We start with a 68-residue minibinder that lays two helices against H/ACA ribonucleoprotein complex subunit 2 from Hymenolepididae.

Here is the target: MSDDEVEVPSDDYITVLKGMKYSERMSLAGPIAKPLADKSLKKKIAKLIKKARTQKLVACGIKDCIKQVYKKKNEGIVVMAGDVSPIDTITHLHGICYTNGIPYCYVATRFDLGDSFASNINASCVCIRPHESYRDQYDEVVQKIKELEC

And here is the starting design: MSRREELLEEFLEDLERFMREAVEIIEDVVKDDDDPEEALRFAEKMLNDDIKFFRRYFEYEMKKLEEQ

In silico complex, binder last:
């Protein structure tokens, strides 16, 4: 009776993404994936995520990111994957960030976001909290995101 | 039924799904044992945020439907 189909990126899809330059992966981002990070900003974000993971200050997944935004007084940077189906859940996080003034942007694909974790490439979004050990890098990303809006 | 009516029905189904997901997210967040007043504030704020972005979602879905 039940059809238990799970929509998951195939290993073939991830293999194709790994063979592409970031500029090519940017074309895979959907129309609502704005602002979209260029290669330079994507690299800065990846480094920031790695440092924030060391401090255990990265929320991962749409529901955990939403919870963190509301419970931590709208503190953080939100980064979303641009190749996630424009299904409603990512749109909810996007709207929350816009309305609450949370710095946010997209990277091209889930691969680009998951690569920053080095282990799990199924991440659709993250929320990064600030910490003194990487405050300069955090503030730089916030400033670069503001420049994308201009 | 015309093609326009079929597209409208598909859009309304997408809209209903969007609103159901909003309720599901609220339920998941509220279940973490917060007091009833905090739960209400969260739900109200999230739903208000969703309303502000409904236009962007609507424009995206209409564009997708026109490309079929």
């Amino acid at each position: 009776m039940s059809d238990d189909e799970v929509e998951v990126p195939s290993d073939d899809y991830i293999t194709v993404l790994k063979g592409m330059k970031y500029s090519e992966r940017m074309s895979l981002a959907g129309p609502i994936a704005k602002p979209l990070a260029d290669k330079s900003l994507k690299k800065k974000i990846a480094k920031l995520i790695k440092k924030a993971r060391t401090q255990k200050l990265v929320a991962c997944g749409i529901k955990d990111c939403i919870k963190q935004v509301y419970k931590k007084k709208n503190e953080g940077i939100v980064v979303m994957a641009g190749d996630v189906s424009p299904i409603d859940t990512i749109t909810h996080l996007h709207g929350i960030c816009y309305t609450n003034g949370i710095p946010y942007c997209y990277v091209a694909t889930r691969f680009d976001l998951g690569d920053s974790f080095a282990s799990n490439i199924n991440a659709s979004c993250v929320c990064i909290r600030p910490h003194e050990s990487y405050r300069d890098q955090y503030d730089e990303v916030v400033q670069k995101i503001k420049e994308l809006e201009c | 039924m015309s093609r326009r009516e079929e597209l409208l029905e598909e859009f309304l189904e997408d809209l209903e799904r969007f609103m159901r997901e909003a309720v599901e997210i609220i339920e998941d967040v509220v279940k973490d044992d917060d007091d009833p007043e905090e739960a209400l504030r969260f739900a109200e704020k999230m739903l208000n945020d969703d309303i502000k972005f409904f236009r962007r979602y609507f424009e995206y879905e209409m564009k997708k439907l026109e490309e079929q």

Both helices meet around the target's His92. The first also runs past target Ile87, Asp88, Lys63 and Lys67, while the second reaches Tyr70 and the stretch from His94 to Asn100. Every verdict on binding here is computed from a predicted structure; nothing is measured. We compare each variant with the incumbent, the best design so far.

## Variant 1

We change arginine 17 to methionine and aspartate 50 to phenylalanine. The arginine touches target Ile87 and forms a salt bridge with Asp88; the aspartate hydrogen-bonds to His92. The calculation disfavors the pair. It finds no reliable placement for the binder, so contacts cannot tell us why.

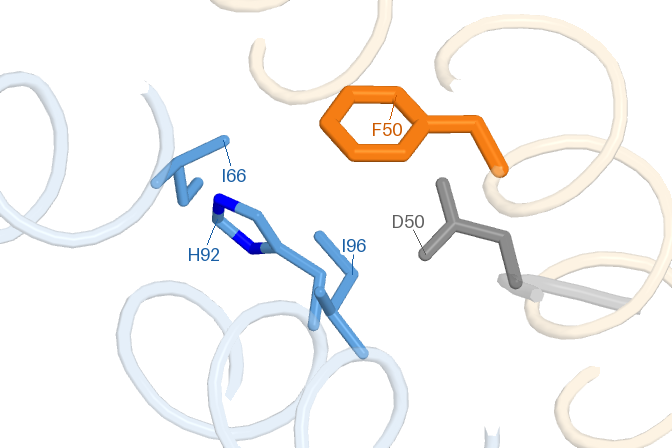
Aspartate 50 (gray) to phenylalanine (orange), with target Ile66, His92 and Ile96 (blue). The close-ups each come from a single predicted structure, whose polar contacts are dashed; only those that persist from model to model count as bonds in the text.

## Variant 2

Next is phenylalanine 18 to arginine. The ring rests on target Thr91 and His92. The calculation has no preference, so we keep the starting design. Arginine retains His92 and hydrogen-bonds to Thr91, perhaps an even trade for the ring's packing.

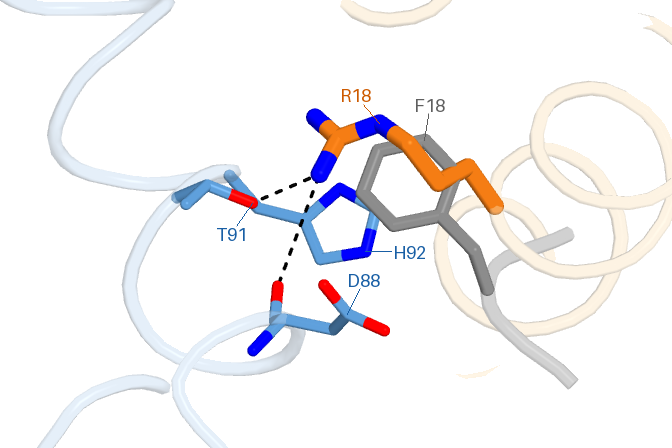
Phenylalanine 18 to arginine, with target Asp88, Thr91 and His92.

## Variant 3

At that same spot, we try phenylalanine 18 to tyrosine. The result is about level, and phenylalanine stays. Tyrosine lies against target Ile87, Thr91 and His92, apparently doing much the same job.

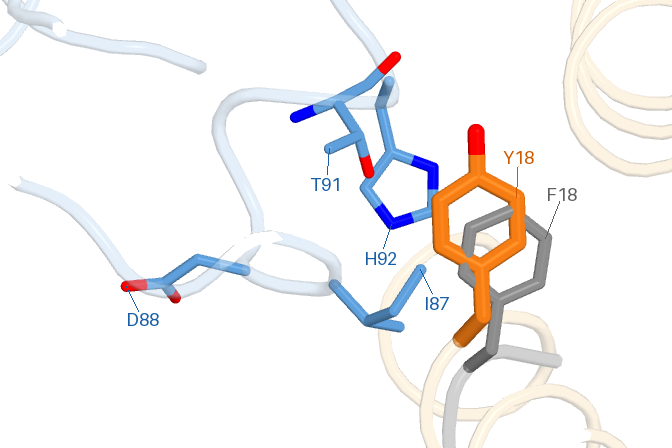
Phenylalanine 18 to tyrosine, with target Ile87, Asp88, Thr91 and His92.

## Variant 4

Now take aspartate 49 to glycine and lysine 52 to histidine. The aspartate touches target Thr99; the lysine has no lasting partner. This variant is strongly favored and becomes the incumbent.

Glycine only grazes target Gly95 and Thr99, while histidine meets Tyr98. Binder Glu21 gains a hydrogen bond to target His92, and binder Val30 reaches target Tyr70. Removing a charged side chain may let the helices settle closer, but we cannot credit either replacement alone.

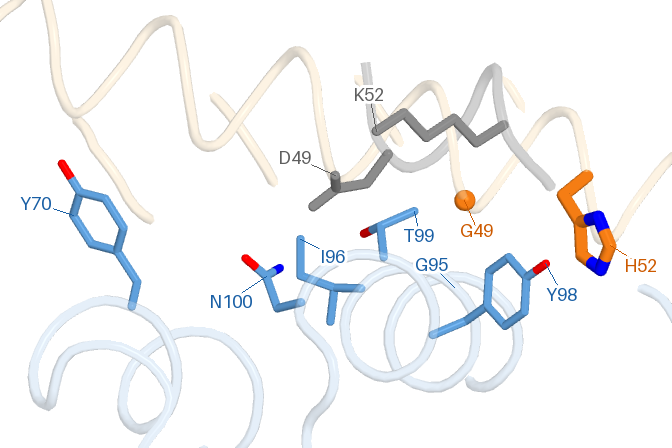
Aspartate 49 to glycine and lysine 52 to histidine, with target residues including Gly95, Tyr98 and Thr99.

## Variant 5

We combine alanine 22 to threonine with phenylalanine 53 to threonine. The alanine brushes target His92; the ring covers Thr91 and His94. The calculation strongly disfavors this. Both threonines keep those partners, but binder Val29 loses target Ile66 and binder Val30 loses target Tyr70. Crowding at 22 or thinner packing at 53 could be shifting the binder.

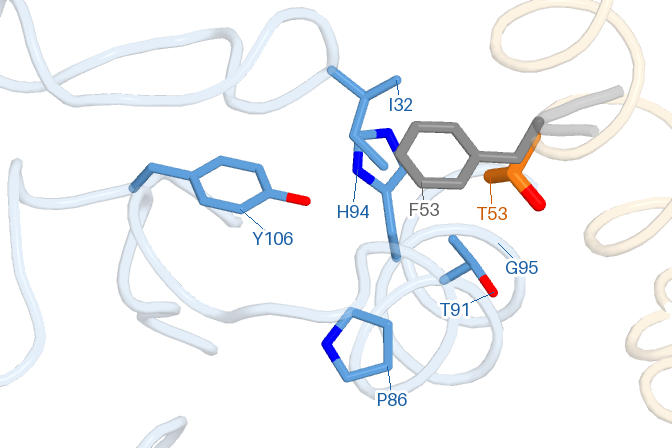
Phenylalanine 53 to threonine, with target residues including Thr91 and His94.

## Variant 6

Here we change methionine 46 to leucine, where the binder leans on target His92. The replacement is disfavored. Leucine adds target Ile96, yet binder Val29 and Val30 lose their hold on target Ile66, Lys67 and Tyr70. A branched side chain may fit less easily than flexible methionine in this setting.

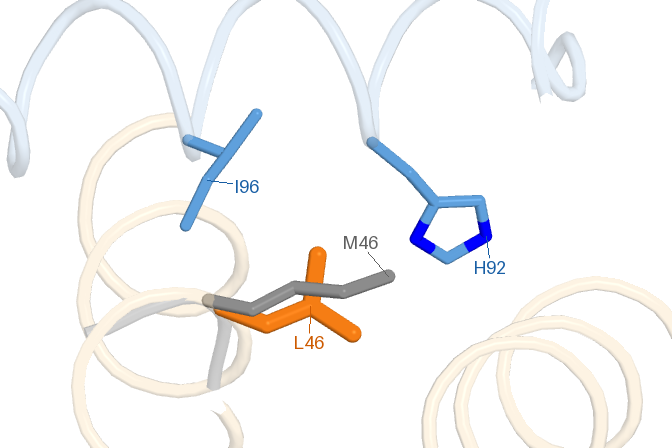
Methionine 46 to leucine, with target His92 and Ile96.

## Variant 7

Consider alanine 22 to glutamine with tyrosine 60 to phenylalanine. The alanine skims target His92, and the tyrosine rests on Pro31. The calculation disfavors the combination. Those contacts persist, but binder Phe18 loses its backbone hydrogen bond to target His92, and binder Val30 leaves target Tyr70. Both losses also accompanied threonine at 22, suggesting limited room there, though neither variant isolates it.

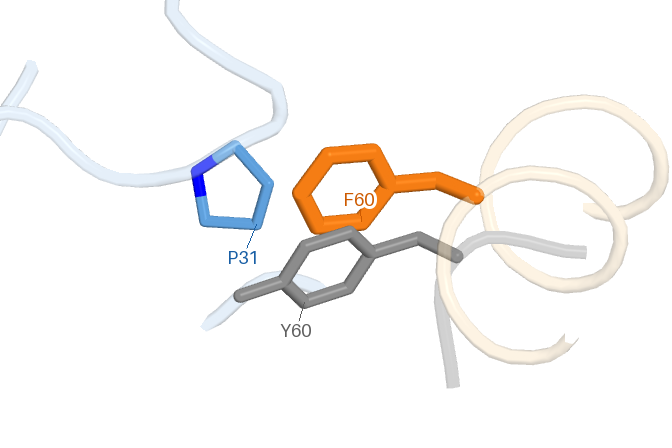
Tyrosine 60 to phenylalanine, with target Pro31.

## Variant 8

We pair phenylalanine 18 to tyrosine with glutamate 21 to leucine. The ring contacts target Ile87, Thr91 and His92; the glutamate hydrogen-bonds to Thr89 and His92. This pair is heavily disfavored. Tyrosine adds a hydrogen bond to target Thr91, but leucine merely touches Thr89. Since tyrosine alone was neutral earlier, losing the glutamate's bonds is the likelier cause.

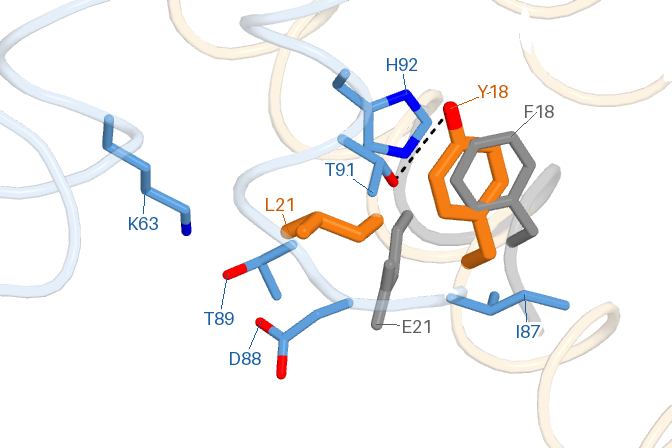
Phenylalanine 18 to tyrosine and glutamate 21 to leucine, with target residues including Thr89, Thr91 and His92.

## Variant 9

Next comes aspartate 50 to threonine, at a residue hydrogen-bonded to target His92. The calculation favors it, and we carry it forward. Threonine keeps the bond, while binder Met46 gains target Ile66 and binder Tyr57 gains target Pro31. A small neutral partner for histidine is probably easier to bury than a charged one.

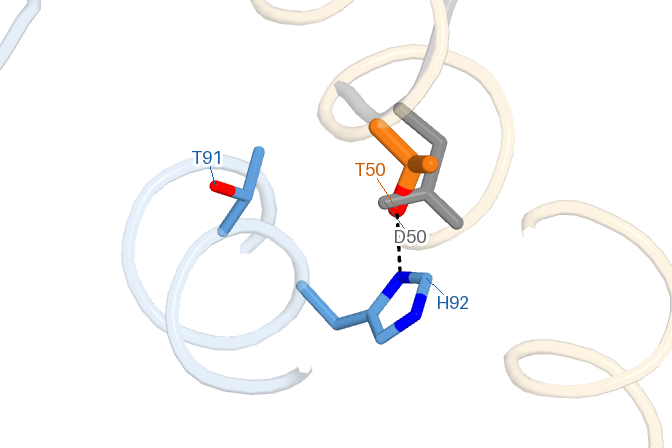
Aspartate 50 to threonine, with target Thr91 and His92.

## Variant 10

We try glutamate 21 to glutamine. The glutamate hydrogen-bonds to target Thr89 and His92. The change is disfavored by the calculation. Glutamine bonds to target Glu5, Asp88 and His92 but leaves Thr89. Together with the leucine result, this suggests the site prefers a carboxylate near Thr89.

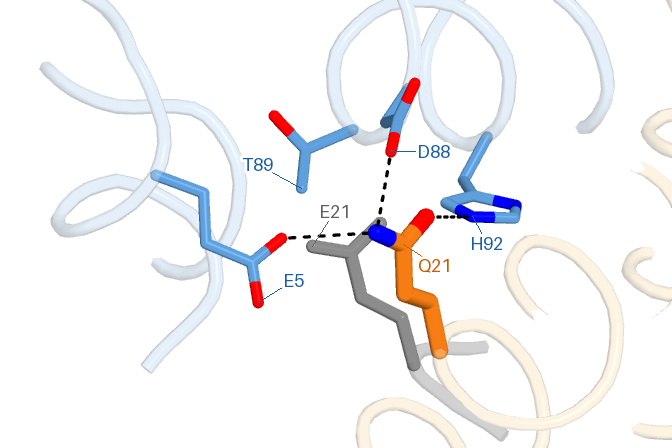
Glutamate 21 to glutamine, with target Glu5, Asp88, Thr89 and His92.

## Variant 11

Now we change phenylalanine 18 to leucine. In the incumbent, the ring touches target Ile87, Asp88, Thr91 and His92. Leucine is favored, giving a new incumbent. It keeps only Ile87 and His92, while binder Met46 gains target Ile96. The smaller hydrophobic group may let its neighbors fit more snugly.

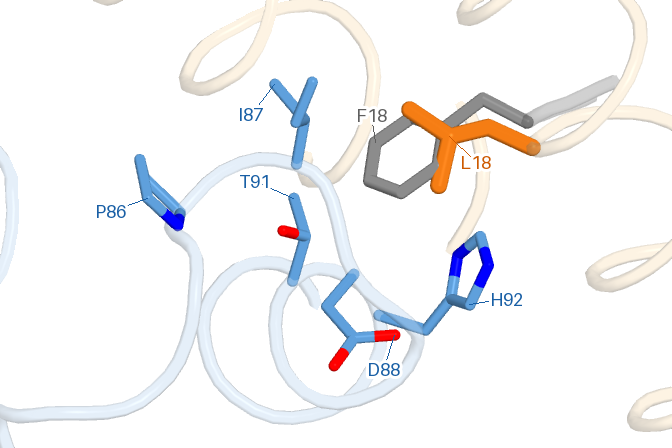
Phenylalanine 18 to leucine, with target residues including Ile87 and His92.

## Variant 12

Take glutamate 38 to arginine and arginine 56 to leucine. The first position sits against target Tyr70; the second scarcely reaches Ile32. The calculation sees little difference, and the incumbent stands. The new arginine hydrogen-bonds to target Tyr70's side chain and backbone, while leucine remains marginal. Such bonds may simply replace bonds to water.

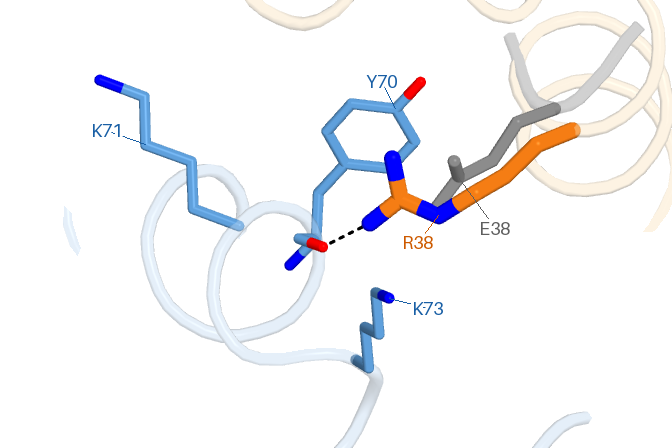
Glutamate 38 to arginine, with target Tyr70, Lys71 and Lys73.

## Variant 13

We change aspartate 14 to leucine, where the binder touches target Ile87. The calculation disfavors it. Leucine still meets Ile87, but binder Arg17 and Glu21 lose their hydrogen bonds to the target's Ile87 backbone and Thr89. The aspartate may help organize these polar neighbors.

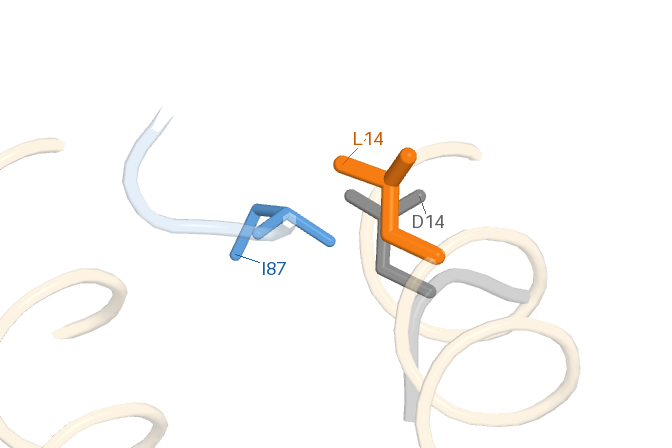
Aspartate 14 to leucine, with target Ile87.

## Variant 14

Next is isoleucine 25 to phenylalanine, nestled against target Lys63, Ile66 and His92. This replacement is disfavored. The ring keeps those partners and adds Thr89, but binder Val30 loses target Tyr70. Extra bulk plausibly props the helix away.

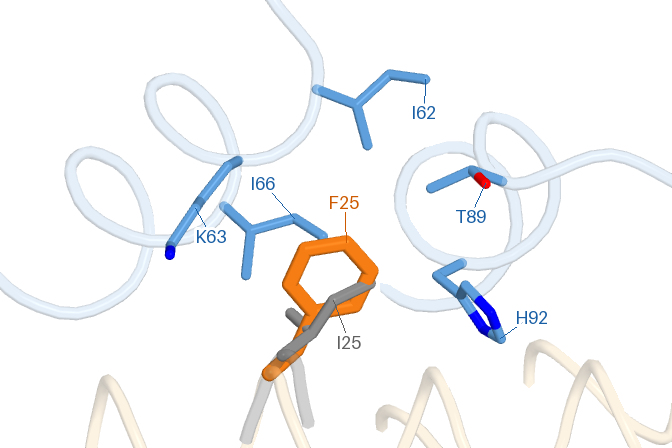
Isoleucine 25 to phenylalanine, with target Ile62, Lys63, Ile66, Thr89 and His92.

## Variant 15

Consider arginine 17 to leucine. The arginine hydrogen-bonds to the backbone of target Ile87. The calculation disfavors the change. Leucine finds no stable partner, and binder Glu21 loses its bond to target Thr89, as does binder Asp28 its salt bridge to target Lys67. Arginine's long polar reach probably helps position this helix.

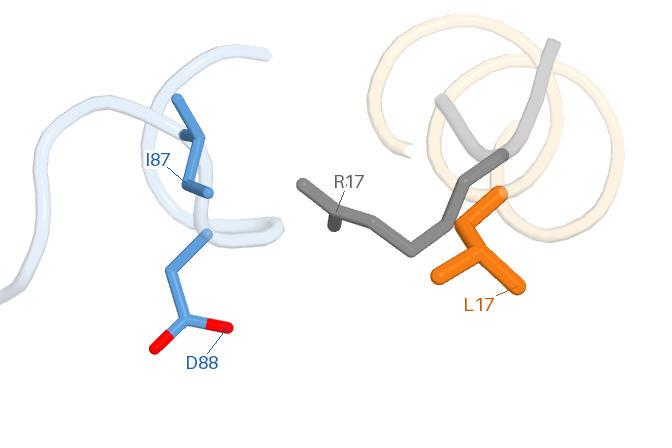
Arginine 17 to leucine, with target Ile87 and Asp88.

## Variant 16

We combine methionine 46 to leucine with phenylalanine 53 to valine. Methionine contacts target Ile66, His92 and Ile96; phenylalanine covers His94, Gly95 and Tyr98. The pair is neither favored nor disfavored, and we leave it behind. Leucine keeps target Ile66 and Ile96, while valine meets Ile32, Thr91 and His94. Leucine alone was disfavored earlier, so valine or the intervening replacements may accommodate it.

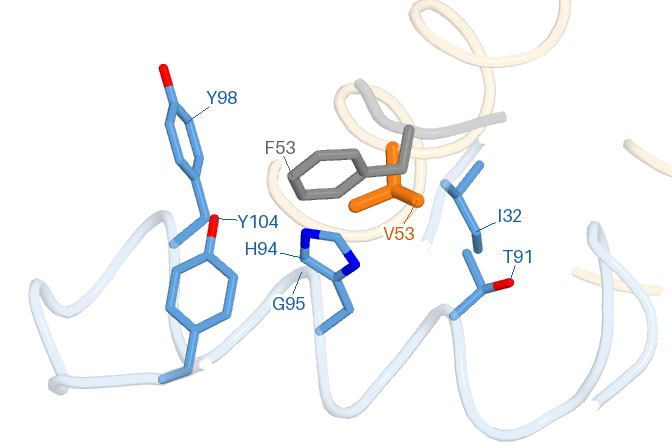
Phenylalanine 53 to valine, with target residues including Ile32, Thr91, His94 and Tyr98.

## Variant 17

Here we try tyrosine 60 to arginine, where the ring rests on target Pro31. The calculation rates them about equally, so tyrosine stays. Arginine touches Pro31 too, suggesting this contact needs no ring.

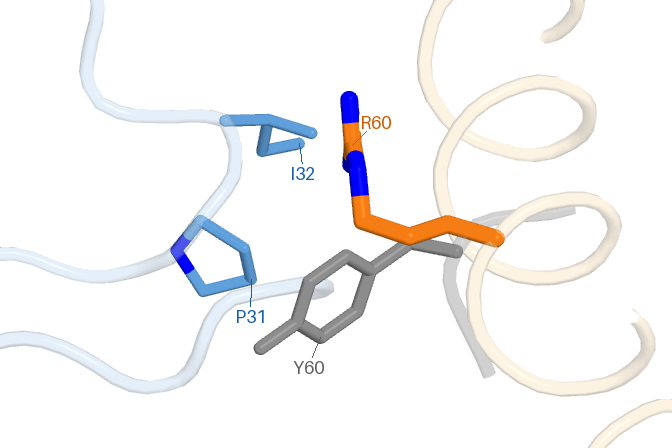
Tyrosine 60 to arginine, with target Pro31 and Ile32.

## What this target wants

The best design is variant 11, which the calculation strongly favors over the start. It carries phenylalanine 18 to leucine, aspartate 49 to glycine, aspartate 50 to threonine and lysine 52 to histidine.

Its sequence is: MSRREELLEEFLEDLERLMREAVEIIEDVVKDDDDPEEALRFAEKMLNGTIHFFRRYFEYEMKKLEEQ

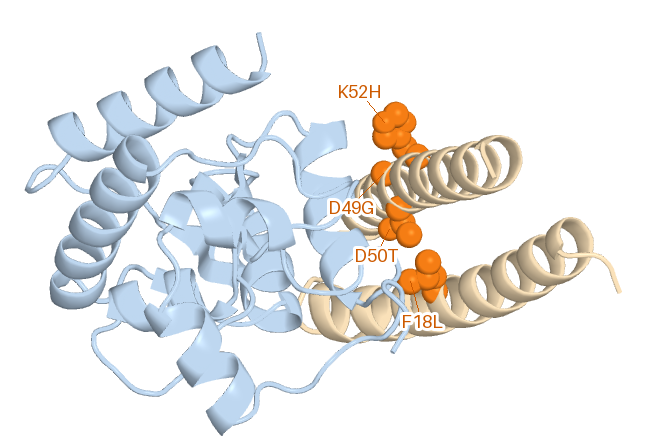
The final complex, with the target pale blue, the binder pale orange and the changed side chains as orange spheres.

The predictions favor surrounding target His92 with moderately sized hydrophobic groups, binder Leu18, Ile25 and Met46, plus a neutral hydrogen-bonding partner, Thr50. Along target Ile87 to Thr89, they favor keeping the binder's charged Asp14, Arg17 and Glu21. Facing target Gly95 to Thr99, they prefer binder Gly49 and His52 as a pair. Binder Phe53 packs nearby, and binder Val30 holds target Tyr70, a contact lost in several disfavored variants.

They argue against hydrophobic replacements at binder positions 14, 17 and 21, removing the charge at 21, and a ring at 25. Less certainly, they discourage enlarging 22 or making 53 small and polar. Positions 38, 56 and 60 appear tolerant. Throughout, an added local contact seems to matter less than keeping both helices seated.